Substitutions in a nanobody against YafQ

The target is the mRNA interferase YafQ from Bacteroidota, or possibly one domain of it: MYQLEQTGKFKKDIKLAKKRGLDMRLLDEVVTHLVEKGSLPQKNKPHKLTGNYKGFWECHIQSDWLLVWEQDEAIRLITLTRTGTHSDLF

The starting nanobody, numbered sequentially rather than by an antibody scheme: QVQLVESGGGLVQAGGSLRLSCAASGSISSDYIMGWYRQAPGKQRELVATINNDGSTHYADSVKGRFTISRDNAKNTVYLQMNSLKPEDTAVYYCRHLDFGSGEFRIYWGQGTQVTVSS

Predicted starting complex, target first:
Amino acid sequence: MYQLEQTGKFKKDIKLAKKRGLDMRLLDEVVTHLVEKGSLPQKNKPHKLTGNYKGFWECHIQSDWLLVWEQDEAIRLITLTRTGTHSDLF
Amino acid sequence: QVQLVESGGGLVQAGGSLRLSCAASGSISSDYIMGWYRQAPGKQRELVATINNDGSTHYADSVKGRFTISRDNAKNTVYLQMNSLKPEDTAVYYCRHLDFGSGEFRIYWGQGTQVTVSS
Repeated sequence: MYQLEQTGKFKKDIKLAKKRGLDMRLLDEVVTHLVEKGSLPQKNKPHKLTGNYKGFWECHIQSDWLLVWEQDEAIRLITLTRTGTHSDLF
Repeated sequence: QVQLVESGGGLVQAGGSLRLSCAASGSISSDYIMGWYRQAPGKQRELVATINNDGSTHYADSVKGRFTISRDNAKNTVYLQMNSLKPEDTAVYYCRHLDFGSGEFRIYWGQGTQVTVSS
């Protein structure tokens, strides 16, 4: 099981997701699985980012709803970094 | 901080009923999802039922029609009424609270309560 933290940008992203009416149960399911297992099933298409986001992970909560996080295996910490559409994040 | 205390687990015959309770205390925001997860031996923890702060509910297919989640706002307590229990329902049942008020995404788990359904 991992410890969970989040960034200030993630907190703002959550407020926007709520305002847009996105189904928070879906984000909840993904984050729970990630915290418990440190990985996600293939349906979420988890992968490492490159370039400016080197060192970050990304997955799909659903079509055009992304989650971006960092994962530190030494201290078993997951830091939720961003969530939203491709346009919001990139 | 949110603290969760489950109760109501136990041993029951197939076809019987149990009611689980989860009392929440501490700093509870108005933006939350509460629910129940379960974990059978050798299996992954799975969602059973959730209830949002607006009262909307969601159920796993395996429990639809048999289980009912409800909430008493005055007591900050969520209930899981489990009817027509089957041996396959045997698991540790965990209460879970997601708080996302003010953009804070915080997950809290109860200690779990054992439910055992004998044939």

Every structure and outcome here is a computed prediction, and none comes from measurement.

In CDR3 of the starting design, F100 rests against the target's K18 and M24. How does F100M alter the way the binder recognises the target?

Prediction: Recognition worsens sharply, and the candidate has no reliable modelled position on the target. The flat ring probably gives these two long side chains a surface that flexible methionine cannot match. The starting design remains the running best.

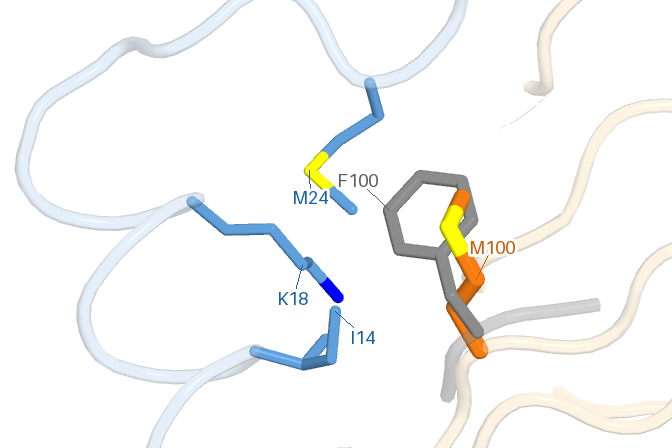
F100M, with the old side chain in gray, the new one in orange and the target's I14, K18 and M24 in blue. Here and below, any dashes link polar atoms that lie close in one sampled model; some don't hold up in repeat predictions, and the text doesn't count them.

The binder's F105, also in CDR3, lies against the target's F10, L27 and V31 and makes a backbone hydrogen bond to its Q6. Would dropping F105M from the panel mean missing a better binder?

Prediction: No, drop it; computed binding declines steeply, and no convincing complex forms. Methionine is hydrophobic too, so its unbranched, mobile shape may be what suits this patch poorly.

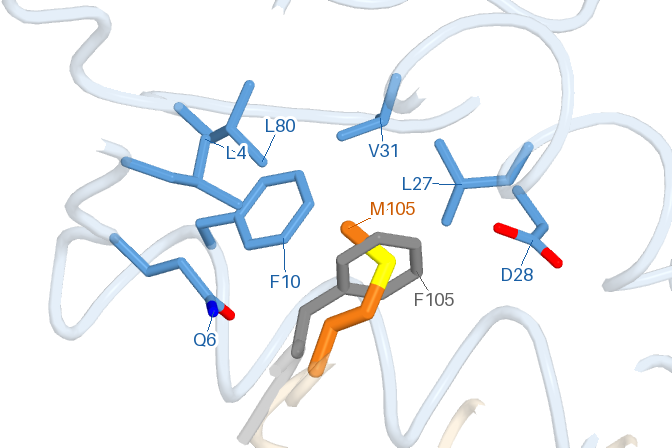
F105M among the target's Q6, F10, L27 and V31.

In CDR1, I33 contacts the target's M24 and R25. Does the I33P candidate gain or lose affinity compared with the running best?

Prediction: It loses a great deal of predicted affinity, and its placement becomes uncertain. Proline restricts the backbone and lacks an amide hydrogen, which could distort the end of CDR1.

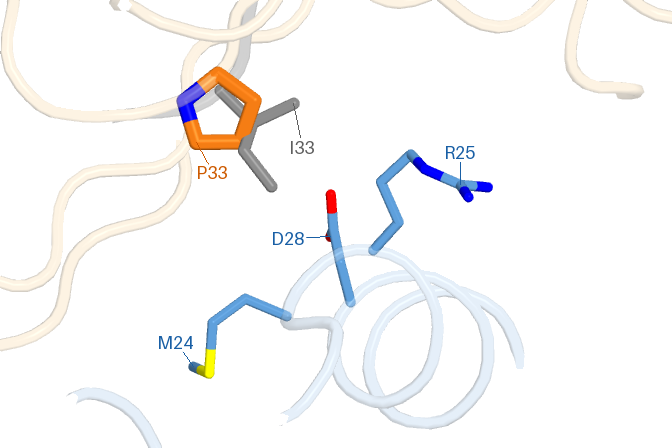
I33P laid onto the earlier design's pose, beside the target's M24, R25 and D28.

S102 in CDR3 only grazes the target's K15. Plainly, does S102A help or harm binding?

Prediction: Neither, really. Alanine grazes K15 in the same way, suggesting that the serine hydroxyl contributes little. The binder's F105 picks up contact with the target's L80, but the substitution is not carried forward.

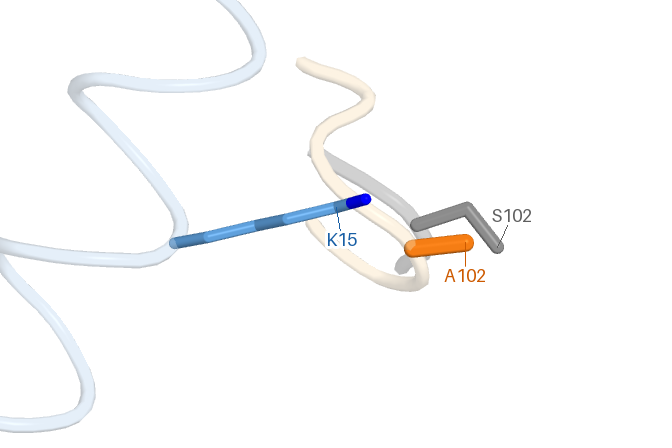
S102A near the target's K15.

T50 in CDR2 sits just within reach of the target's R25. What does T50I do to recognition?

Prediction: Recognition becomes much worse, with no dependable binding arrangement. So faint a contact does not explain the loss, though the site may need threonine's hydroxyl or its compact size.

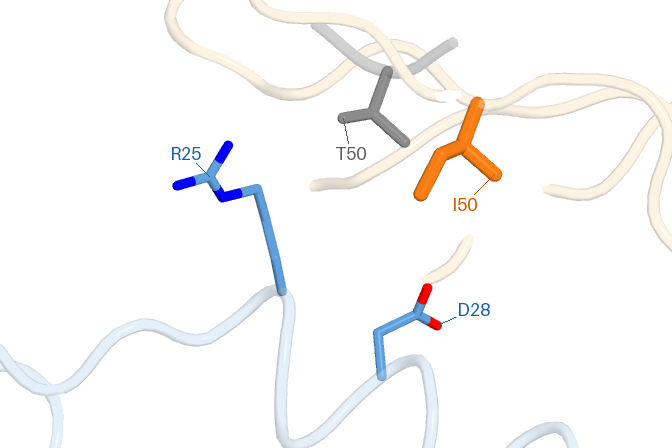
T50I with the target's R25 and D28.

T50M puts a longer, unbranched side chain at that same binder position on the fringe of the target's R25. Would leaving it out mean missing a better binder?

Prediction: No; expected binding falls heavily, and again the nanobody cannot be placed with confidence. Flexibility apparently does not make a larger nonpolar residue acceptable here.

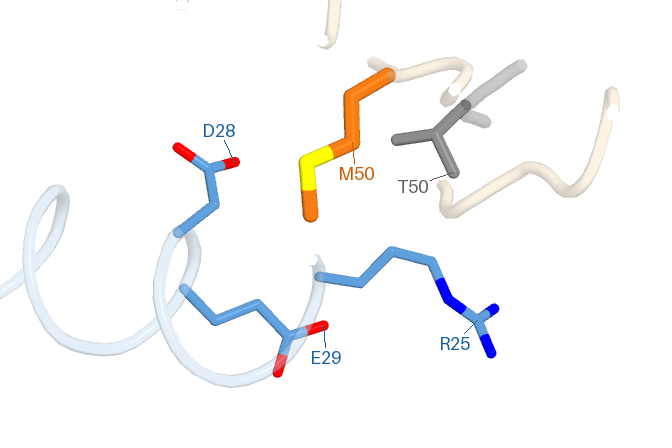
T50M with the target's R25, D28 and E29.

I107 in CDR3 lightly brushes the target's L4, D28, V31 and T32. Does I107M gain or lose affinity against the running best?

Prediction: It gains substantially in modelled affinity and becomes the running best. M107 settles against V31 and T32, probably because its longer chain reaches a helix surface that isoleucine only skims. The binder's I33 trades the target's M24 for D28. In the framework, Y37 meets the target's T32 and Q44 hydrogen-bonds to the target's K37, while H58 in CDR2 loses its hydrogen bond to the target's R25.

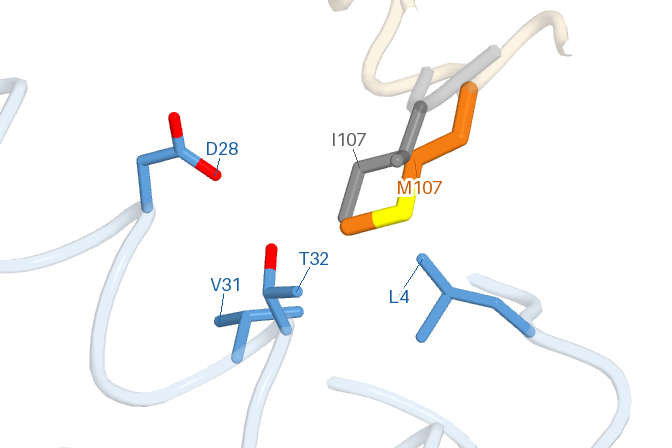
I107M among the target's L4, D28, V31 and T32.

With M107 in place, F100A removes the binder's ring from the target's K18 and M24. Does that help or harm binding?

Prediction: It harms computed binding severely, leaving no trustworthy model of the complex. Since methionine also fares badly, this position seems to need a broad, rigid side chain.

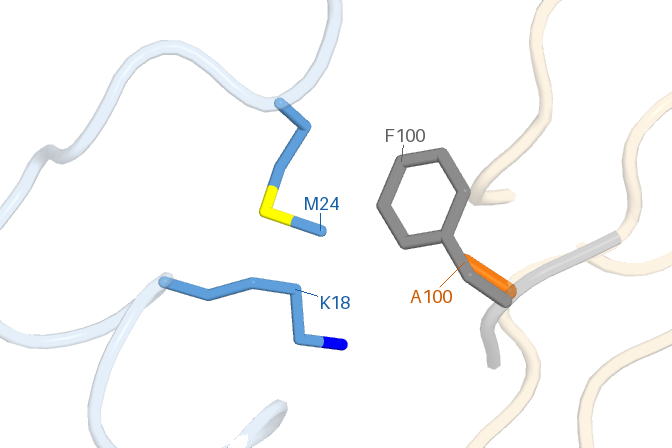
F100A laid onto the earlier design's pose, beside the target's K18 and M24.

At the base of CDR3, R96 forms a salt bridge with the target's D28 and a hydrogen bond to its T32. How does R96S change recognition?

Prediction: Recognition deteriorates greatly, and the binding geometry is left unresolved. Serine is uncharged and presumably too short to reach either partner.

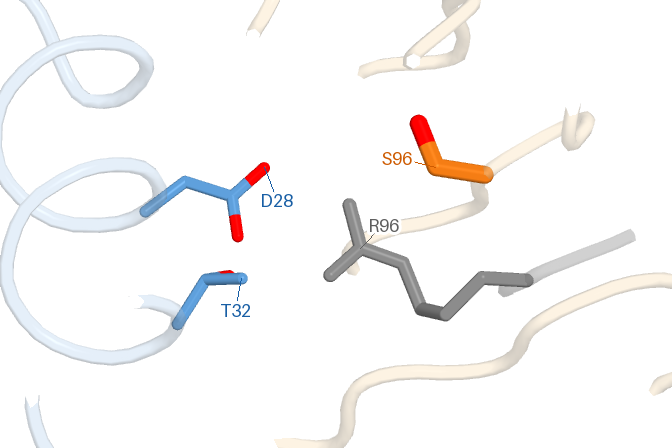
R96S with the target's D28 and T32.

The binder's D31, in CDR1, lies along the target's K18 and forms a salt bridge with it. Would discarding D31F mean losing a better binder?

Prediction: No, discard it; predicted binding is far weaker. Phenylalanine still leans on K18, but the salt bridge is gone. Nonpolar contact appears to be a poor replacement for a polar interaction with the lysine's amino group.

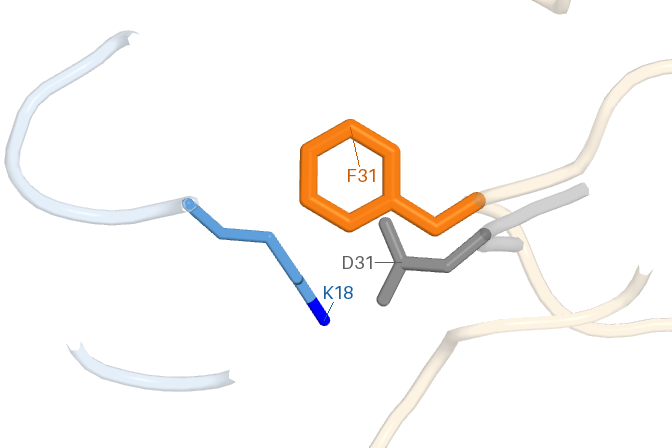
D31F beside the target's K18.

G103 in CDR3 makes glancing contact with the target's Q6, K11 and K15. Does the G103K candidate gain or lose affinity?

Prediction: It suffers a large loss of expected affinity and finds no clear seat on the target. The added positive charge may be repelled by the two lysines, or the loop may need glycine's backbone freedom.

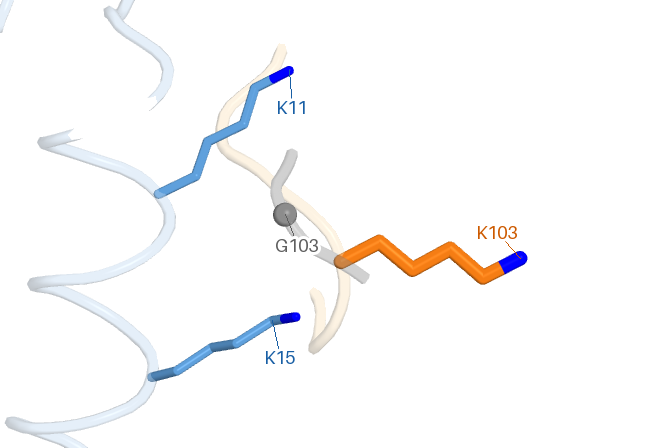
G103K near the target's K11 and K15.

In the running best, I33 touches the target's R25 and D28. Put plainly, does I33L help or harm?

Prediction: It harms modelled binding. Leucine keeps R25 but loses D28, and the binder's Y37 and M107 both come away from the target's T32. The binder's L47 gains contact with the target's R25 and E29, and its H58 regains the hydrogen bond to R25, without making up the difference. Moving the side chain's branch point may shift how the nanobody sits on the helix.

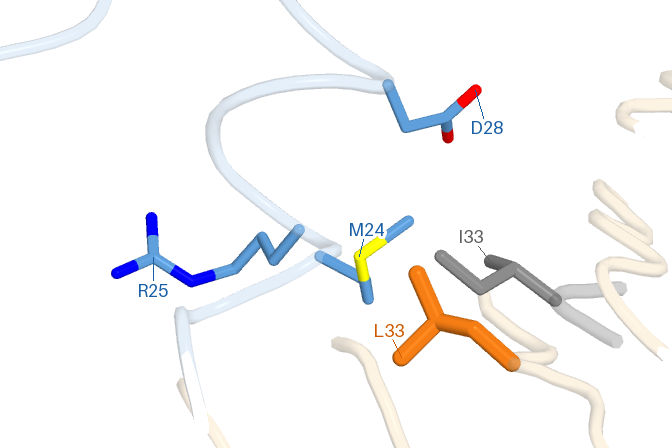
I33L with the target's M24, R25 and D28.

T50A shrinks the CDR2 residue that skims the target's R25. How does it affect recognition?

Prediction: Recognition worsens. Alanine still skims R25, but the binder's I33 moves from the target's D28 to M24, and the binder's Y37 and M107 lose the target's T32. With larger and smaller replacements both unfavorable, threonine may act indirectly by supporting neighbouring binder residues.

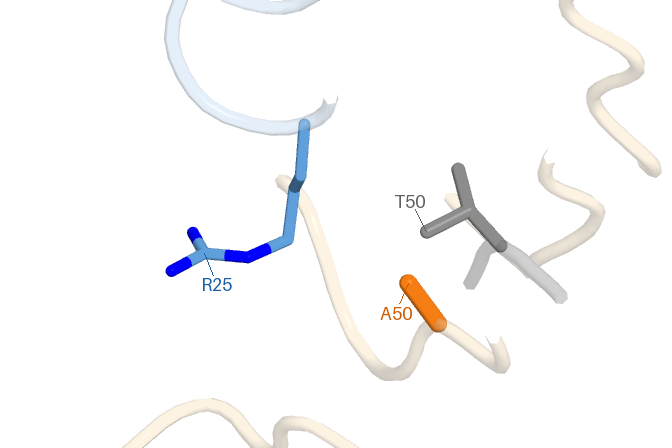
T50A beside the target's R25.

S102 in CDR3 has no consistent target contact in the running best. Would dropping S102D mean missing a better binder?

Prediction: Yes, keep it; it is predicted to bind better and joins M107 in the running best. Aspartate comes just within reach of the target's K15 and K18, while the binder's Q44 loses its hydrogen bond to the target's K37. Alanine made little difference here, so attraction between the new negative charge and the lysines is a plausible cause.

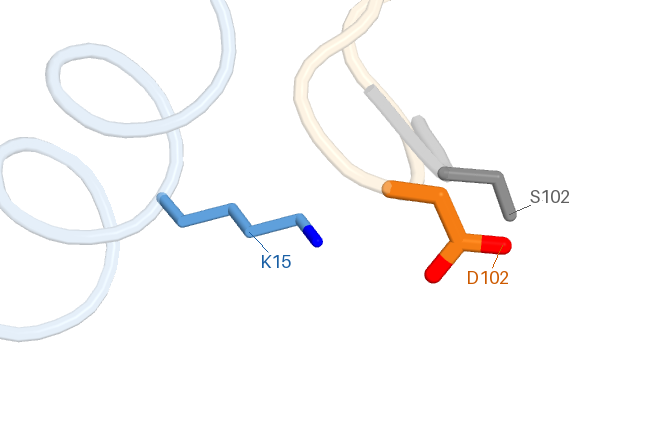
S102D near the target's K15.

The binder's F105 now nestles among the target's F10, I14, M24, L27, V31 and L80, with its backbone hydrogen-bonded to the target's Q6. Does F105L gain or lose affinity?

Prediction: It gains computed affinity and is carried forward. Leucine keeps the backbone bond and lies against Q6, F10, L27 and V31, giving up I14, M24 and L80. The binder's E104 gains packing against the target's K11, while the binder's G103 loses a backbone hydrogen bond to Q6. The contacts alone do not explain the gain. A compact, branched side chain may fit more comfortably than either the ring or mobile methionine.

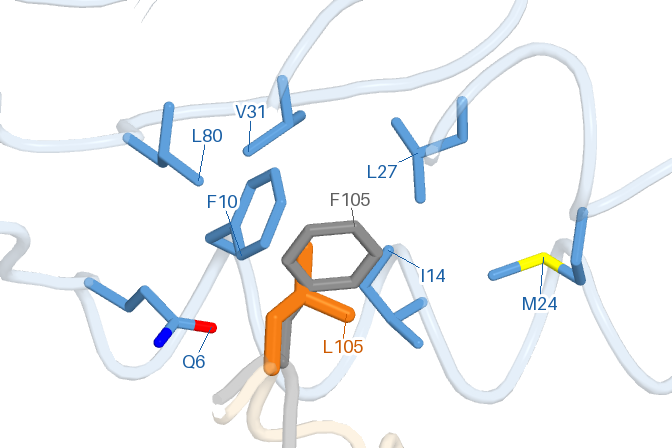
F105L among the target's Q6, F10, I14, M24, L27, V31 and L80.

R96K changes the binder's arginine that pairs with the target's D28 and hydrogen-bonds to its T32. Does it help or harm binding?

Prediction: Neither, really, and the running best keeps arginine. Lysine preserves both interactions, and both it and the binder's W109 rest against T32. Given the result with serine, a positive charge on a long side chain seems to be what counts.

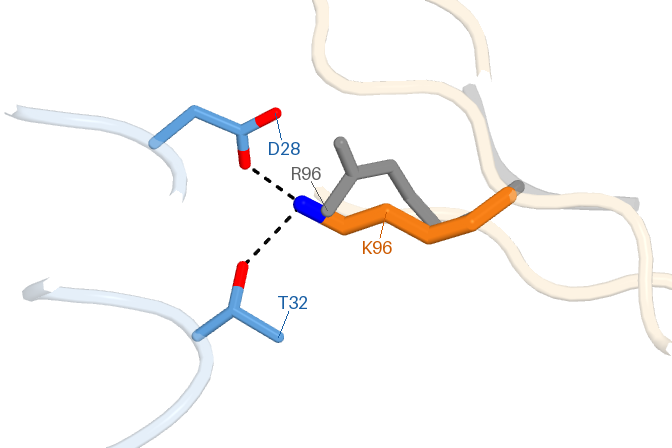
R96K with the target's D28 and T32.

The binder's D31 still lies against the target's K18 in a salt bridge. How does D31P alter recognition?

Prediction: Recognition is far poorer, and no credible docking emerges. Proline offers the lysine no polar side chain and may also bend CDR1 out of shape.

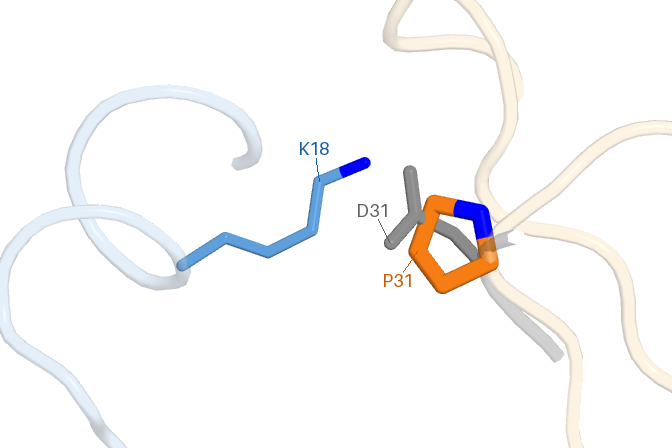
D31P beside the target's K18.

The binder's L105 touches the target's Q6, F10, L27 and V31 and bonds to Q6 through its backbone. Would omitting L105P mean missing a better binder?

Prediction: No, omit it; modelled binding drops drastically, with no well-defined complex. Proline has no backbone amide hydrogen and little reach, so it probably disrupts both the bond to Q6 and the hydrophobic packing.

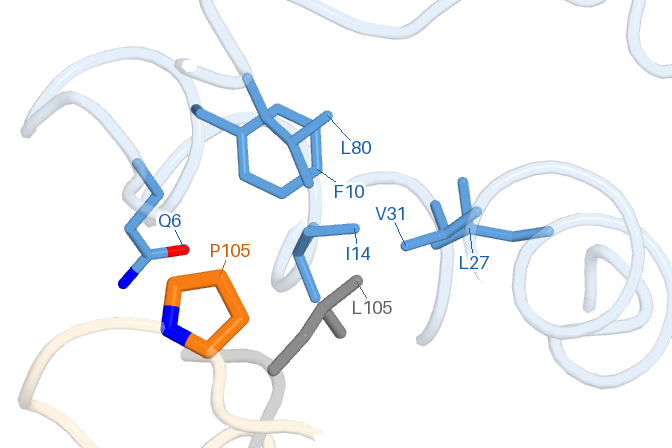
L105P among the target's Q6, F10, L27 and V31.

D31N removes the charge from the binder residue that contacts and salt-bridges the target's K18, while keeping its shape. Does this candidate gain or lose affinity?

Prediction: Neither; predicted affinity is about the same, and the running best keeps aspartate. Asparagine stays against K18 and hydrogen-bonds to it. Set beside phenylalanine and proline, this suggests that a small polar partner is enough, even without a charge.

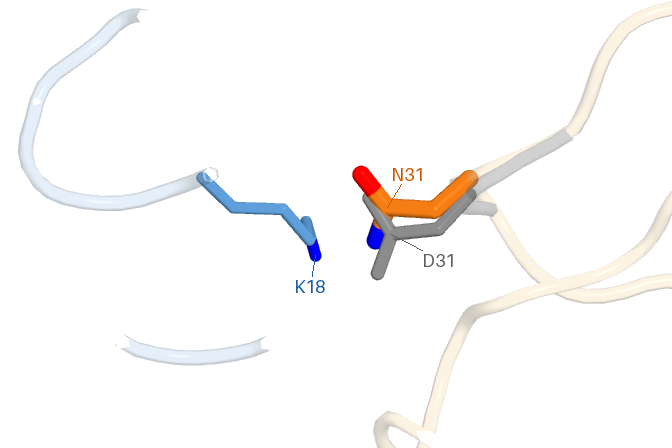
D31N beside the target's K18.

The best design overall carries I107M, S102D and F105L, and is predicted to bind far better than the starting nanobody: QVQLVESGGGLVQAGGSLRLSCAASGSISSDYIMGWYRQAPGKQRELVATINNDGSTHYADSVKGRFTISRDNAKNTVYLQMNSLKPEDTAVYYCRHLDFGDGELRMYWGQGTQVTVSS

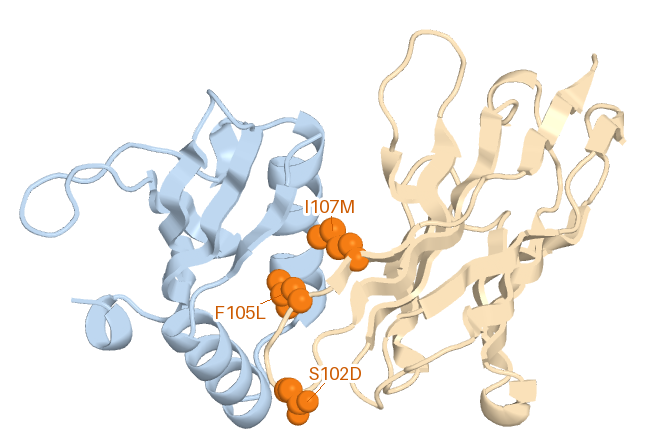
The whole final complex, with the target in pale blue, the binder in pale orange and the side chains that differ from the start as orange spheres.

What does this target want from a binder?

The predictions favor hydrophobic CDR3 side chains matched in shape to their sites. These are phenylalanine at 100 against the target's K18 and M24, leucine at 105 against its F10, L27 and V31 with the backbone bond to Q6 intact, and methionine at 107 reaching its V31 and T32. Hydrophobicity alone is not enough, since methionine is strongly favored at 107 and strongly disfavored at 100 and 105.

Around that core, they favor arginine or lysine at binder position 96 for the target's D28 and T32, aspartate or asparagine at 31 for its K18, and aspartate at 102 near its K15 and K18. They also favor keeping the binder's I33, T50 and G103, even though the last two hardly touch the target.

The changes they disfavor in the binder are proline at 31, 33 or 105, short side chains at 96 or 100, phenylalanine at 31, leucine at 33, nonpolar replacements at 50, and lysine at 103 beside the target's own lysines.